# Mutating a nanobody against a RelE/ParE family toxin

The target is a type II toxin-antitoxin system RelE/ParE family toxin from Flavobacterium.

Target sequence: MIIYELSRLSKLDLEEIWVWTLDNFSINQADYYIENLIYKIEEHCKHLDNKIVVEQHFLDYKYVLYQSHYIFYLKTSENKISIVRVLHQNRNITRILKNHS

Starting nanobody (both chains are numbered sequentially): QVQLQESGGGLVQAGGSLRLSCAASGRAGILQAMGWFRQAPGKEREFVAAIIWRDGSTNYADSVKGRFTISRDNAKNTVYLQMNSLKPEDTAVYYCAASYGSRLRDYADYWGQGTQVTVSS

Every structure and effect on binding here is a computed prediction, not a measurement.

## 1. Tyr107→Leu/Asp109→Arg

The parent sequence, our best so far, is the starting nanobody. Its CDR3 Tyr107 rests on target Tyr4 and Glu5 and hydrogen-bonds to the Leu6 backbone, while Asp109 touches target Lys11 and forms a backbone hydrogen bond with it. Do these mutations hurt or help predicted binding?

Result: They hurt, and no reliable placement emerges. Lost tyrosine contacts or a positive charge near Lys11 could be responsible.

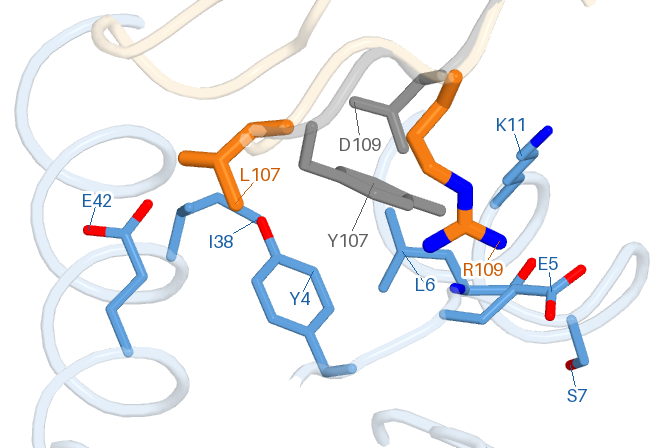
Tyr107→Leu/Asp109→Arg overlaid on the parent pose near target Tyr4, Glu5 and Lys11, with old side chains gray, new ones orange and target residues blue. In every panel, a dashed line is a polar contact in that particular model; the text goes by what most predictions agree on, which may be fewer bonds.

## 2. Ile30→Tyr/Tyr107→Thr

CDR1 Ile30 nestles against target Leu14, Glu15, Trp18 and Ile34, and Tyr107 lies along the target's strand at Tyr4 to Leu6. Is this design predicted to improve on the parent sequence?

Result: No, a step backward, with the docking uncertain. Tyrosine may crowd that largely hydrophobic patch, or threonine may fall short of the strand.

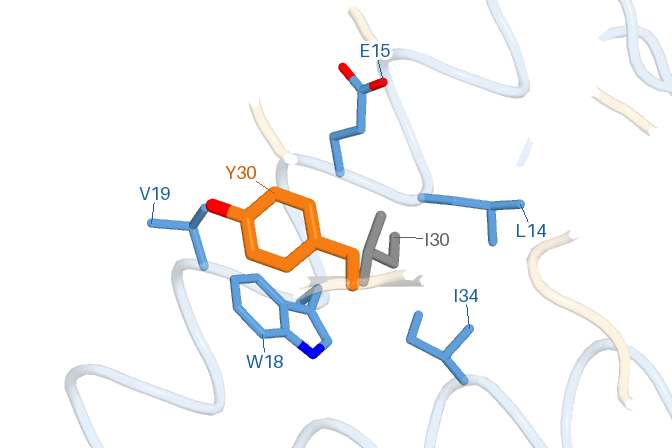
Ile30→Tyr overlaid near target Leu14, Trp18 and Ile34.

## 3. Gly101→Thr/Tyr107→Phe

CDR3 Gly101 only grazes target Ile38, and Tyr107 hydrogen-bonds to the target's Leu6 backbone. Do these mutations reduce predicted affinity?

Result: Yes, they reduce it, leaving no dependable pose. Phenylalanine lacks the hydroxyl and threonine restricts a flexible loop position, so either might matter.

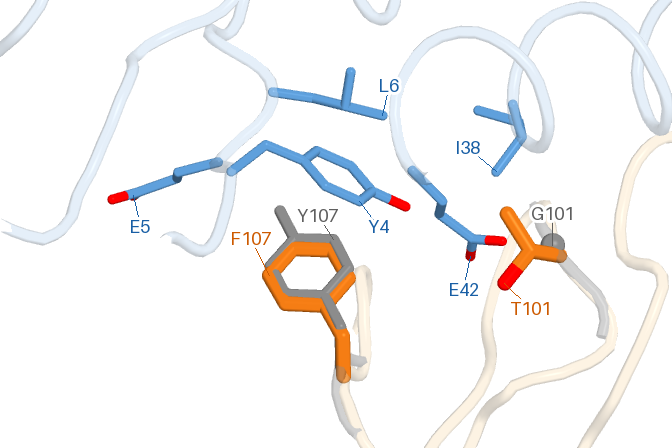
Gly101→Thr/Tyr107→Phe overlaid near target Tyr4, Leu6 and Ile38.

## 4. Leu31→Ile/Tyr100→Leu

CDR1 Leu31 has no lasting target contact. CDR3 Tyr100 touches target Leu6, Lys11, Leu14 and Ile38 and hydrogen-bonds to Glu15. Is this design predicted to bind worse?

Result: No, it's better, and becomes the parent sequence. Leu100 keeps only Leu6, Leu14 and Ile38, which plausibly suit an aliphatic side chain. Ile31 stays off the target but may contribute indirectly.

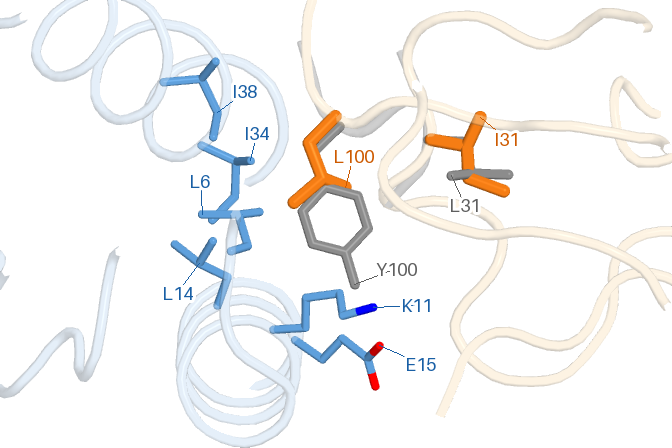
Leu31→Ile/Tyr100→Leu near target Leu6, Leu14 and Ile38.

## 5. Arg27→Asn/Tyr110→Leu

CDR1 Arg27 salt-bridges to target Glu15 and touches Val19. CDR3 Tyr110 leans on target Lys11 and hydrogen-bonds to Glu15. Is predicted binding better afterward, or not?

Result: Not better. It's far worse, with no trustworthy pose. Changing two partners of Glu15 at once leaves the cause ambiguous.

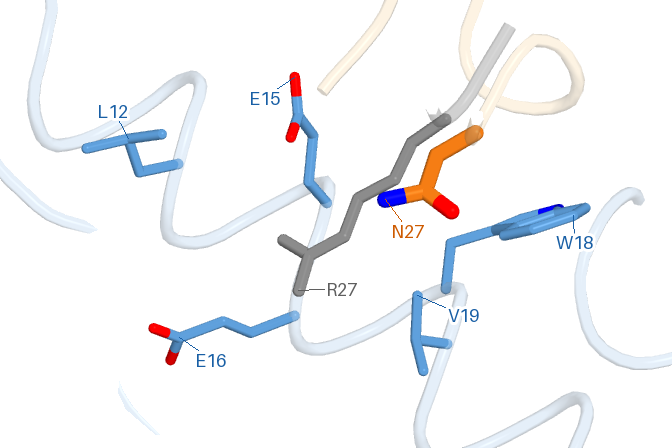
Arg27→Asn near target Glu15 and Val19.

## 6. Tyr110→Val

Now Tyr110 changes alone, with its contacts to target Lys11 and Glu15 at stake. Does this hurt or help predicted binding?

Result: It hurts badly, and the nanobody finds no clear position. Valine, like leucine, lacks the ring and hydroxyl that probably let tyrosine engage both residues.

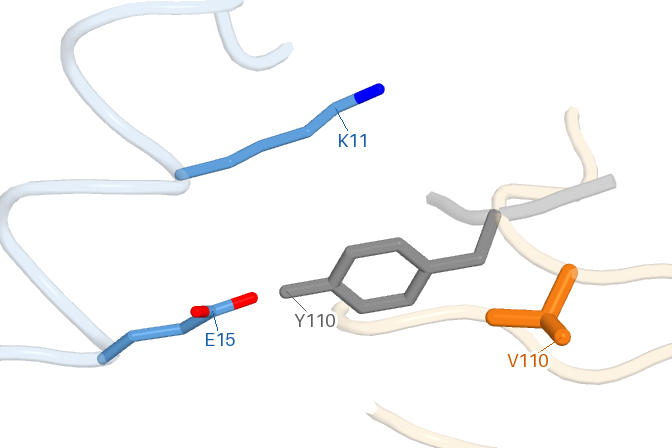
Tyr110→Val near target Lys11 and Glu15.

## 7. Arg27→Thr/Arg54→Glu

Arg27 pairs with target Glu15, and CDR2 Arg54 salt-bridges to target Glu35. Would you expect a predicted improvement?

Result: No, a large step backward, with no convincing complex. Glu54 would face a like charge at Glu35, a plausible cause, though both arginines are gone.

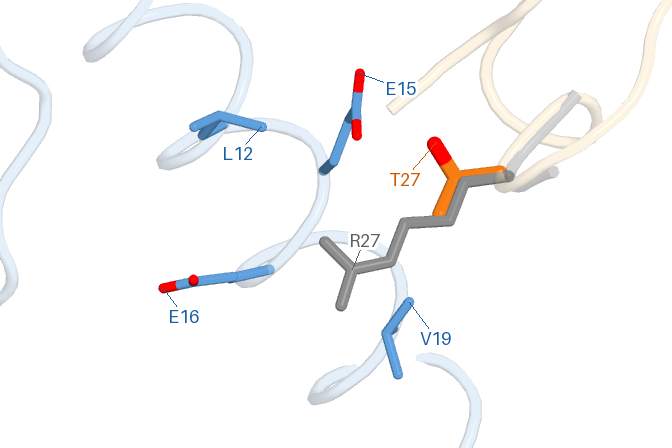
Arg27→Thr overlaid near target Glu15 and Val19.

## 8. Arg27→Thr/Ser102→Ala

Arg27 again gives up its salt bridge to target Glu15, this time alongside CDR3 Ser102, which makes no consistent contact. Does predicted affinity fall?

Result: No, it rises, and both mutations are carried forward. Thr27 touches and hydrogen-bonds to Glu15, while Ala102 stays clear of the target. Neither earns sole credit, but threonine's acceptability here implicates Glu54 in design 7.

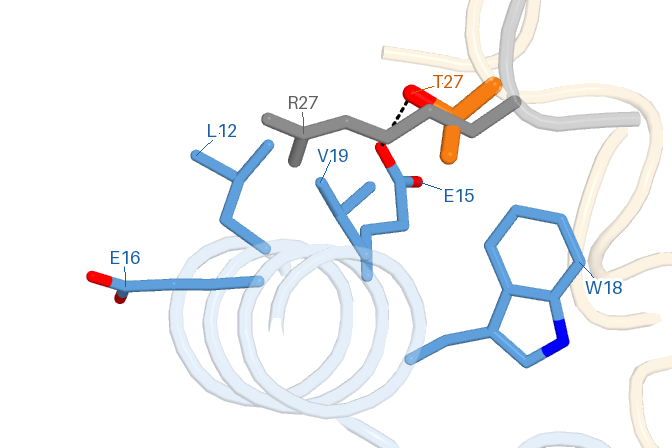
Arg27→Thr near target Leu12, Glu15 and Val19.

## 9. Arg54→Asn/Arg103→Ile

Arg54 pairs with target Glu35. CDR3 Arg103 lies against target Tyr4, hydrogen-bonds to it and salt-bridges to Glu42. Is this design predicted to bind worse than the parent sequence?

Result: Yes, far worse, and its placement is unresolved. Losing two salt bridges to acidic residues is a likely reason.

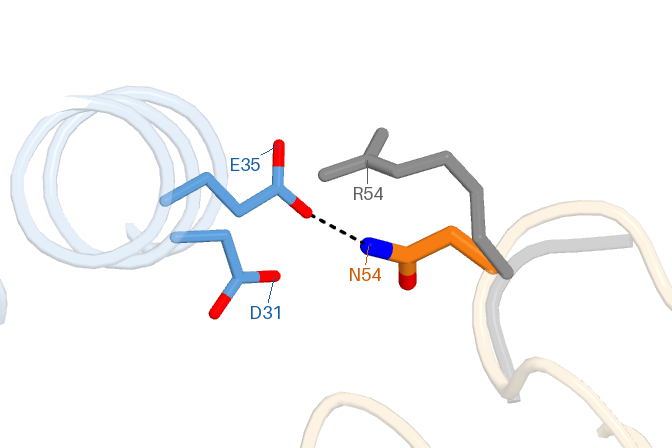
Arg54→Asn near target Asp31 and Glu35.

## 10. Gln32→Tyr

CDR1 Gln32 just brushes target Asp31 and Glu35. Is predicted binding better after this mutation, or not?

Result: Better, yes, and this is the new parent sequence. Tyr32 settles against Glu35, its ring presumably offering more contact surface. Elsewhere, Arg103 gains a hydrogen bond to the target's Tyr4 backbone, while Tyr107 loses its bond to Leu6.

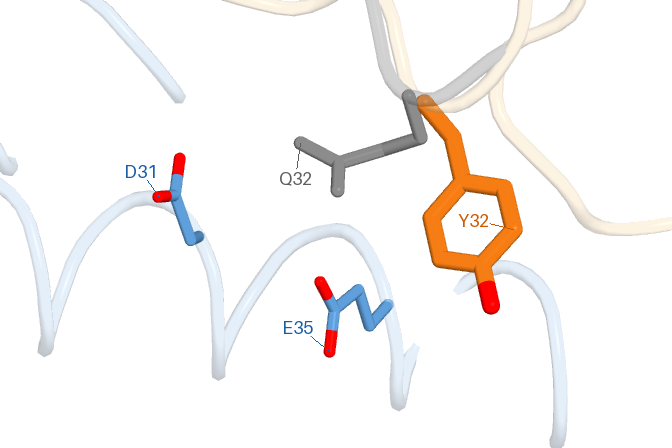
Gln32→Tyr near target Asp31 and Glu35.

## 11. Arg103→Asp/Asp109→Asn

Arg103 now holds target Tyr4 through packing and hydrogen bonds, and Asp109 has its backbone bond to target Lys11. Do these mutations hurt or help predicted binding?

Result: They hurt greatly, and no pose is credible. Aspartate lacks arginine's reach and hydrogen-bond donors, which may cost the hold on Tyr4, though Asn109 is not yet cleared.

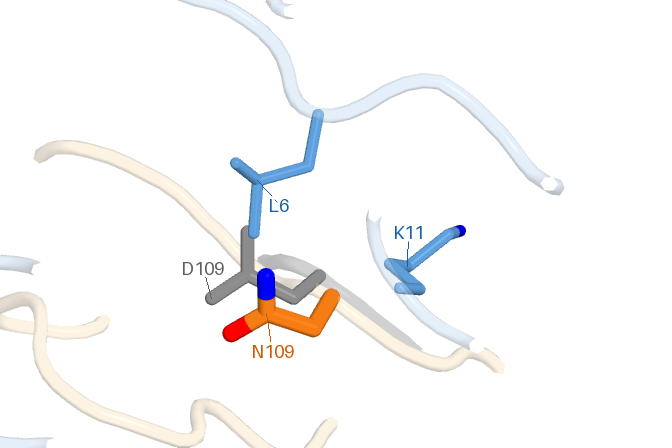
Asp109→Asn overlaid near target Leu6 and Lys11.

## 12. Ser99→Lys

Ser99, in CDR3, has no persistent contact with the target. Is lysine predicted to be an improvement?

Result: No, a major step backward, with no reliable docking. Target contacts don't explain this; perhaps the long, charged side chain disturbs the loop itself.

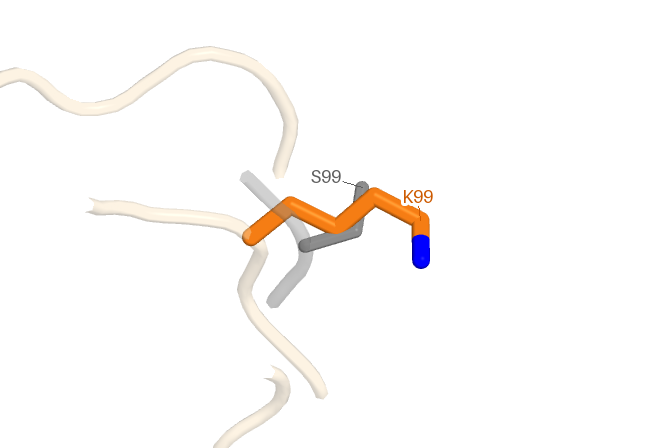
Ser99→Lys overlaid on the parent pose, with no target residue close enough to draw.

## 13. Ser99→Lys/Asp109→Asn

The same mutation at non-contacting Ser99 joins one at Asp109, the backbone partner of target Lys11. Does the pair reduce predicted affinity?

Result: Yes, sharply, and the pose is again uncertain. Lys99 alone does likewise, so we learn little about Asn109.

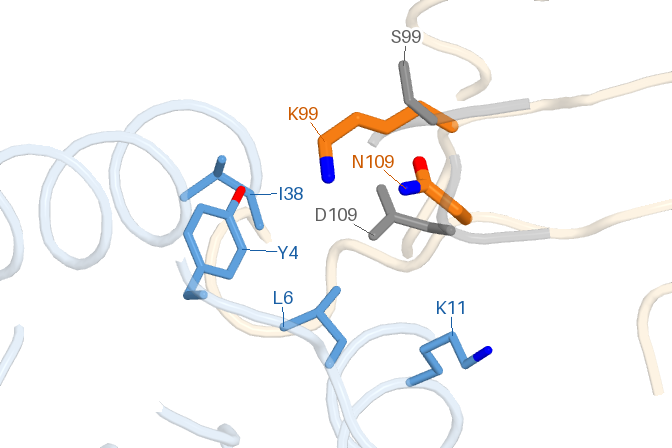
Ser99→Lys/Asp109→Asn overlaid near target Leu6 and Lys11.

## 14. Ala33→Ser/Asp109→Asn

CDR1 Ala33 makes no regular target contact, and Asp109 bonds to target Lys11. Is this design predicted to bind worse?

Result: No, they're comparable, and the parent sequence stays. Ser33 remains off the target. Asn109 keeps the backbone bond and touches Leu6, so its charge seems dispensable, pointing to Asp103 in design 11. Tyr107 gains target Ile3, Tyr4 and Glu42, but Arg103 loses its hydrogen bonds to Tyr4, and nanobody Gln1 leaves target Leu12.

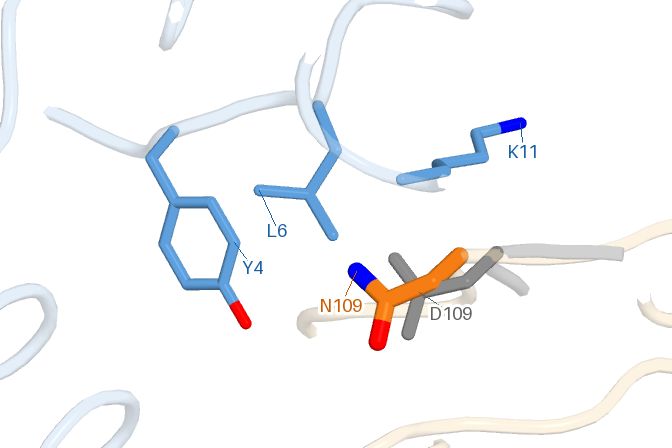
Asp109→Asn near target Tyr4, Leu6 and Lys11.

## 15. Ala102→Ser/Tyr107→Gly

Ala102 has no stable target contact, and Tyr107 rests on target Glu5. Is predicted binding better afterward, or not?

Result: Not better. It's worse. Ser102 skims target Glu42, and Gly107 makes no lasting contact. Losing the ring may matter, but this also reverses part of design 8.

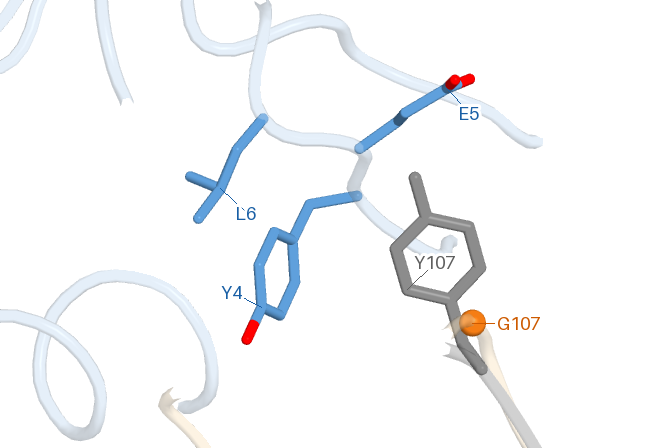
Tyr107→Gly near target Tyr4, Glu5 and Leu6.

## 16. Tyr32→Trp

Tyr32 sits against target Glu35. Does a larger ring hurt or help predicted binding?

Result: It hurts. Trp32 still touches Glu35, so the contacts offer no explanation; tyrosine's size or hydroxyl may simply fit better.

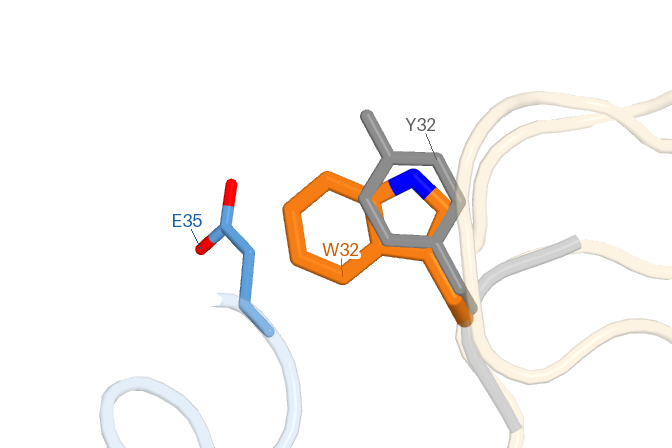
Tyr32→Trp beside target Glu35.

## 17. Ile30→Arg/Arg103→Ile

Ile30 contacts target Leu14, Glu15, Trp18 and Ile34, while Arg103 grips target Tyr4. Is this design predicted to improve on the parent sequence?

Result: No, a long step backward, with no well-defined pose. A charge among hydrophobic residues and lost hydrogen bonds to Tyr4 are both plausible causes.

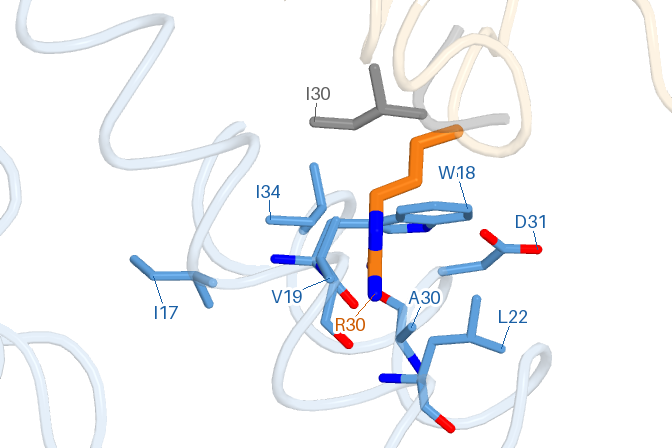
Ile30→Arg overlaid near target Trp18, Asp31 and Ile34.

## 18. Arg54→His

Arg54 now salt-bridges to both target Asp31 and Glu35. Does histidine reduce predicted affinity?

Result: Yes, severely, leaving the placement in doubt. Histidine is shorter and mostly neutral. Together with the glutamate and asparagine designs, this suggests the acidic pair needs a long, positive side chain.

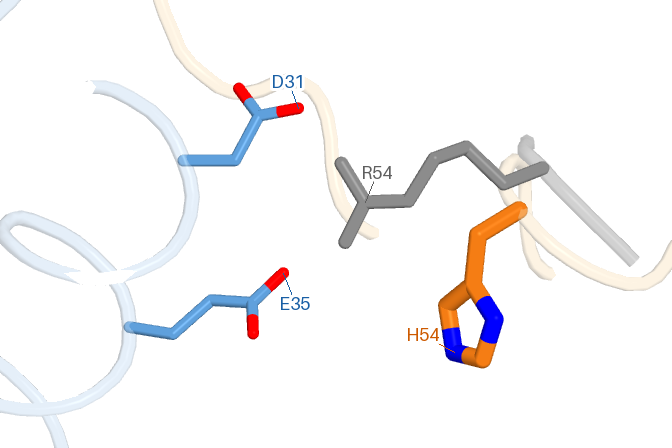
Arg54→His overlaid near target Asp31 and Glu35.

## What the predictions favor

The best is design 10, carrying Arg27→Thr/Leu31→Ile/Gln32→Tyr/Tyr100→Leu/Ser102→Ala. It is predicted to bind far better than the starting nanobody, though its modelled interface is only moderately certain.

Final sequence: QVQLQESGGGLVQAGGSLRLSCAASGTAGIIYAMGWFRQAPGKEREFVAAIIWRDGSTNYADSVKGRFTISRDNAKNTVYLQMNSLKPEDTAVYYCAASLGARLRDYADYWGQGTQVTVSS

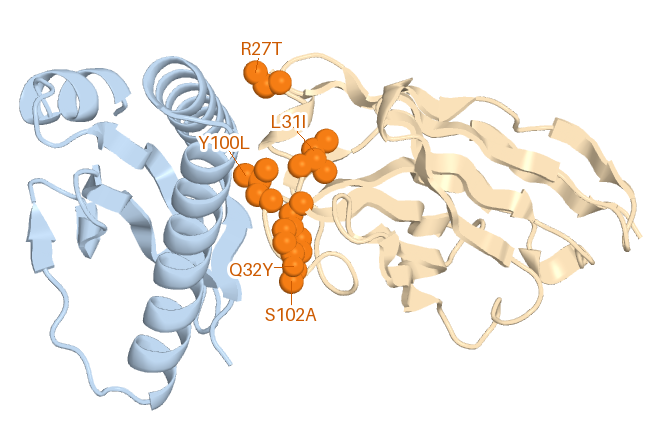
The final complex, with the target pale blue, the nanobody pale orange and side chains that differ from the start as orange spheres.

The predictions favor aliphatic side chains on the target's hydrophobic helical surface: nanobody Ile30 against Leu14, Trp18 and Ile34, and Leu100 against Leu14 and Ile38. Around it, they favor specific polar partners. Target Glu15 takes hydrogen bonds from nanobody Tyr110, Thr27 and Gln1, with no need for Arg27's salt bridge. Target Asp31 and Glu35 call for arginine at 54, with tyrosine at 32 against Glu35. Along the target's strand, nanobody Arg103 holds Tyr4 and Tyr107 covers Glu5. Position 109 bonds to target Lys11 through the backbone and appears to accept aspartate or asparagine.

The clearest things to avoid, each shown by a single mutation, are histidine at 54, valine at 110, lysine at 99 and, less severely, tryptophan at 32. Replacing Ile30, Arg103 or Tyr107 also lowers predicted binding every time, but always alongside another mutation, so the case for keeping them is less direct.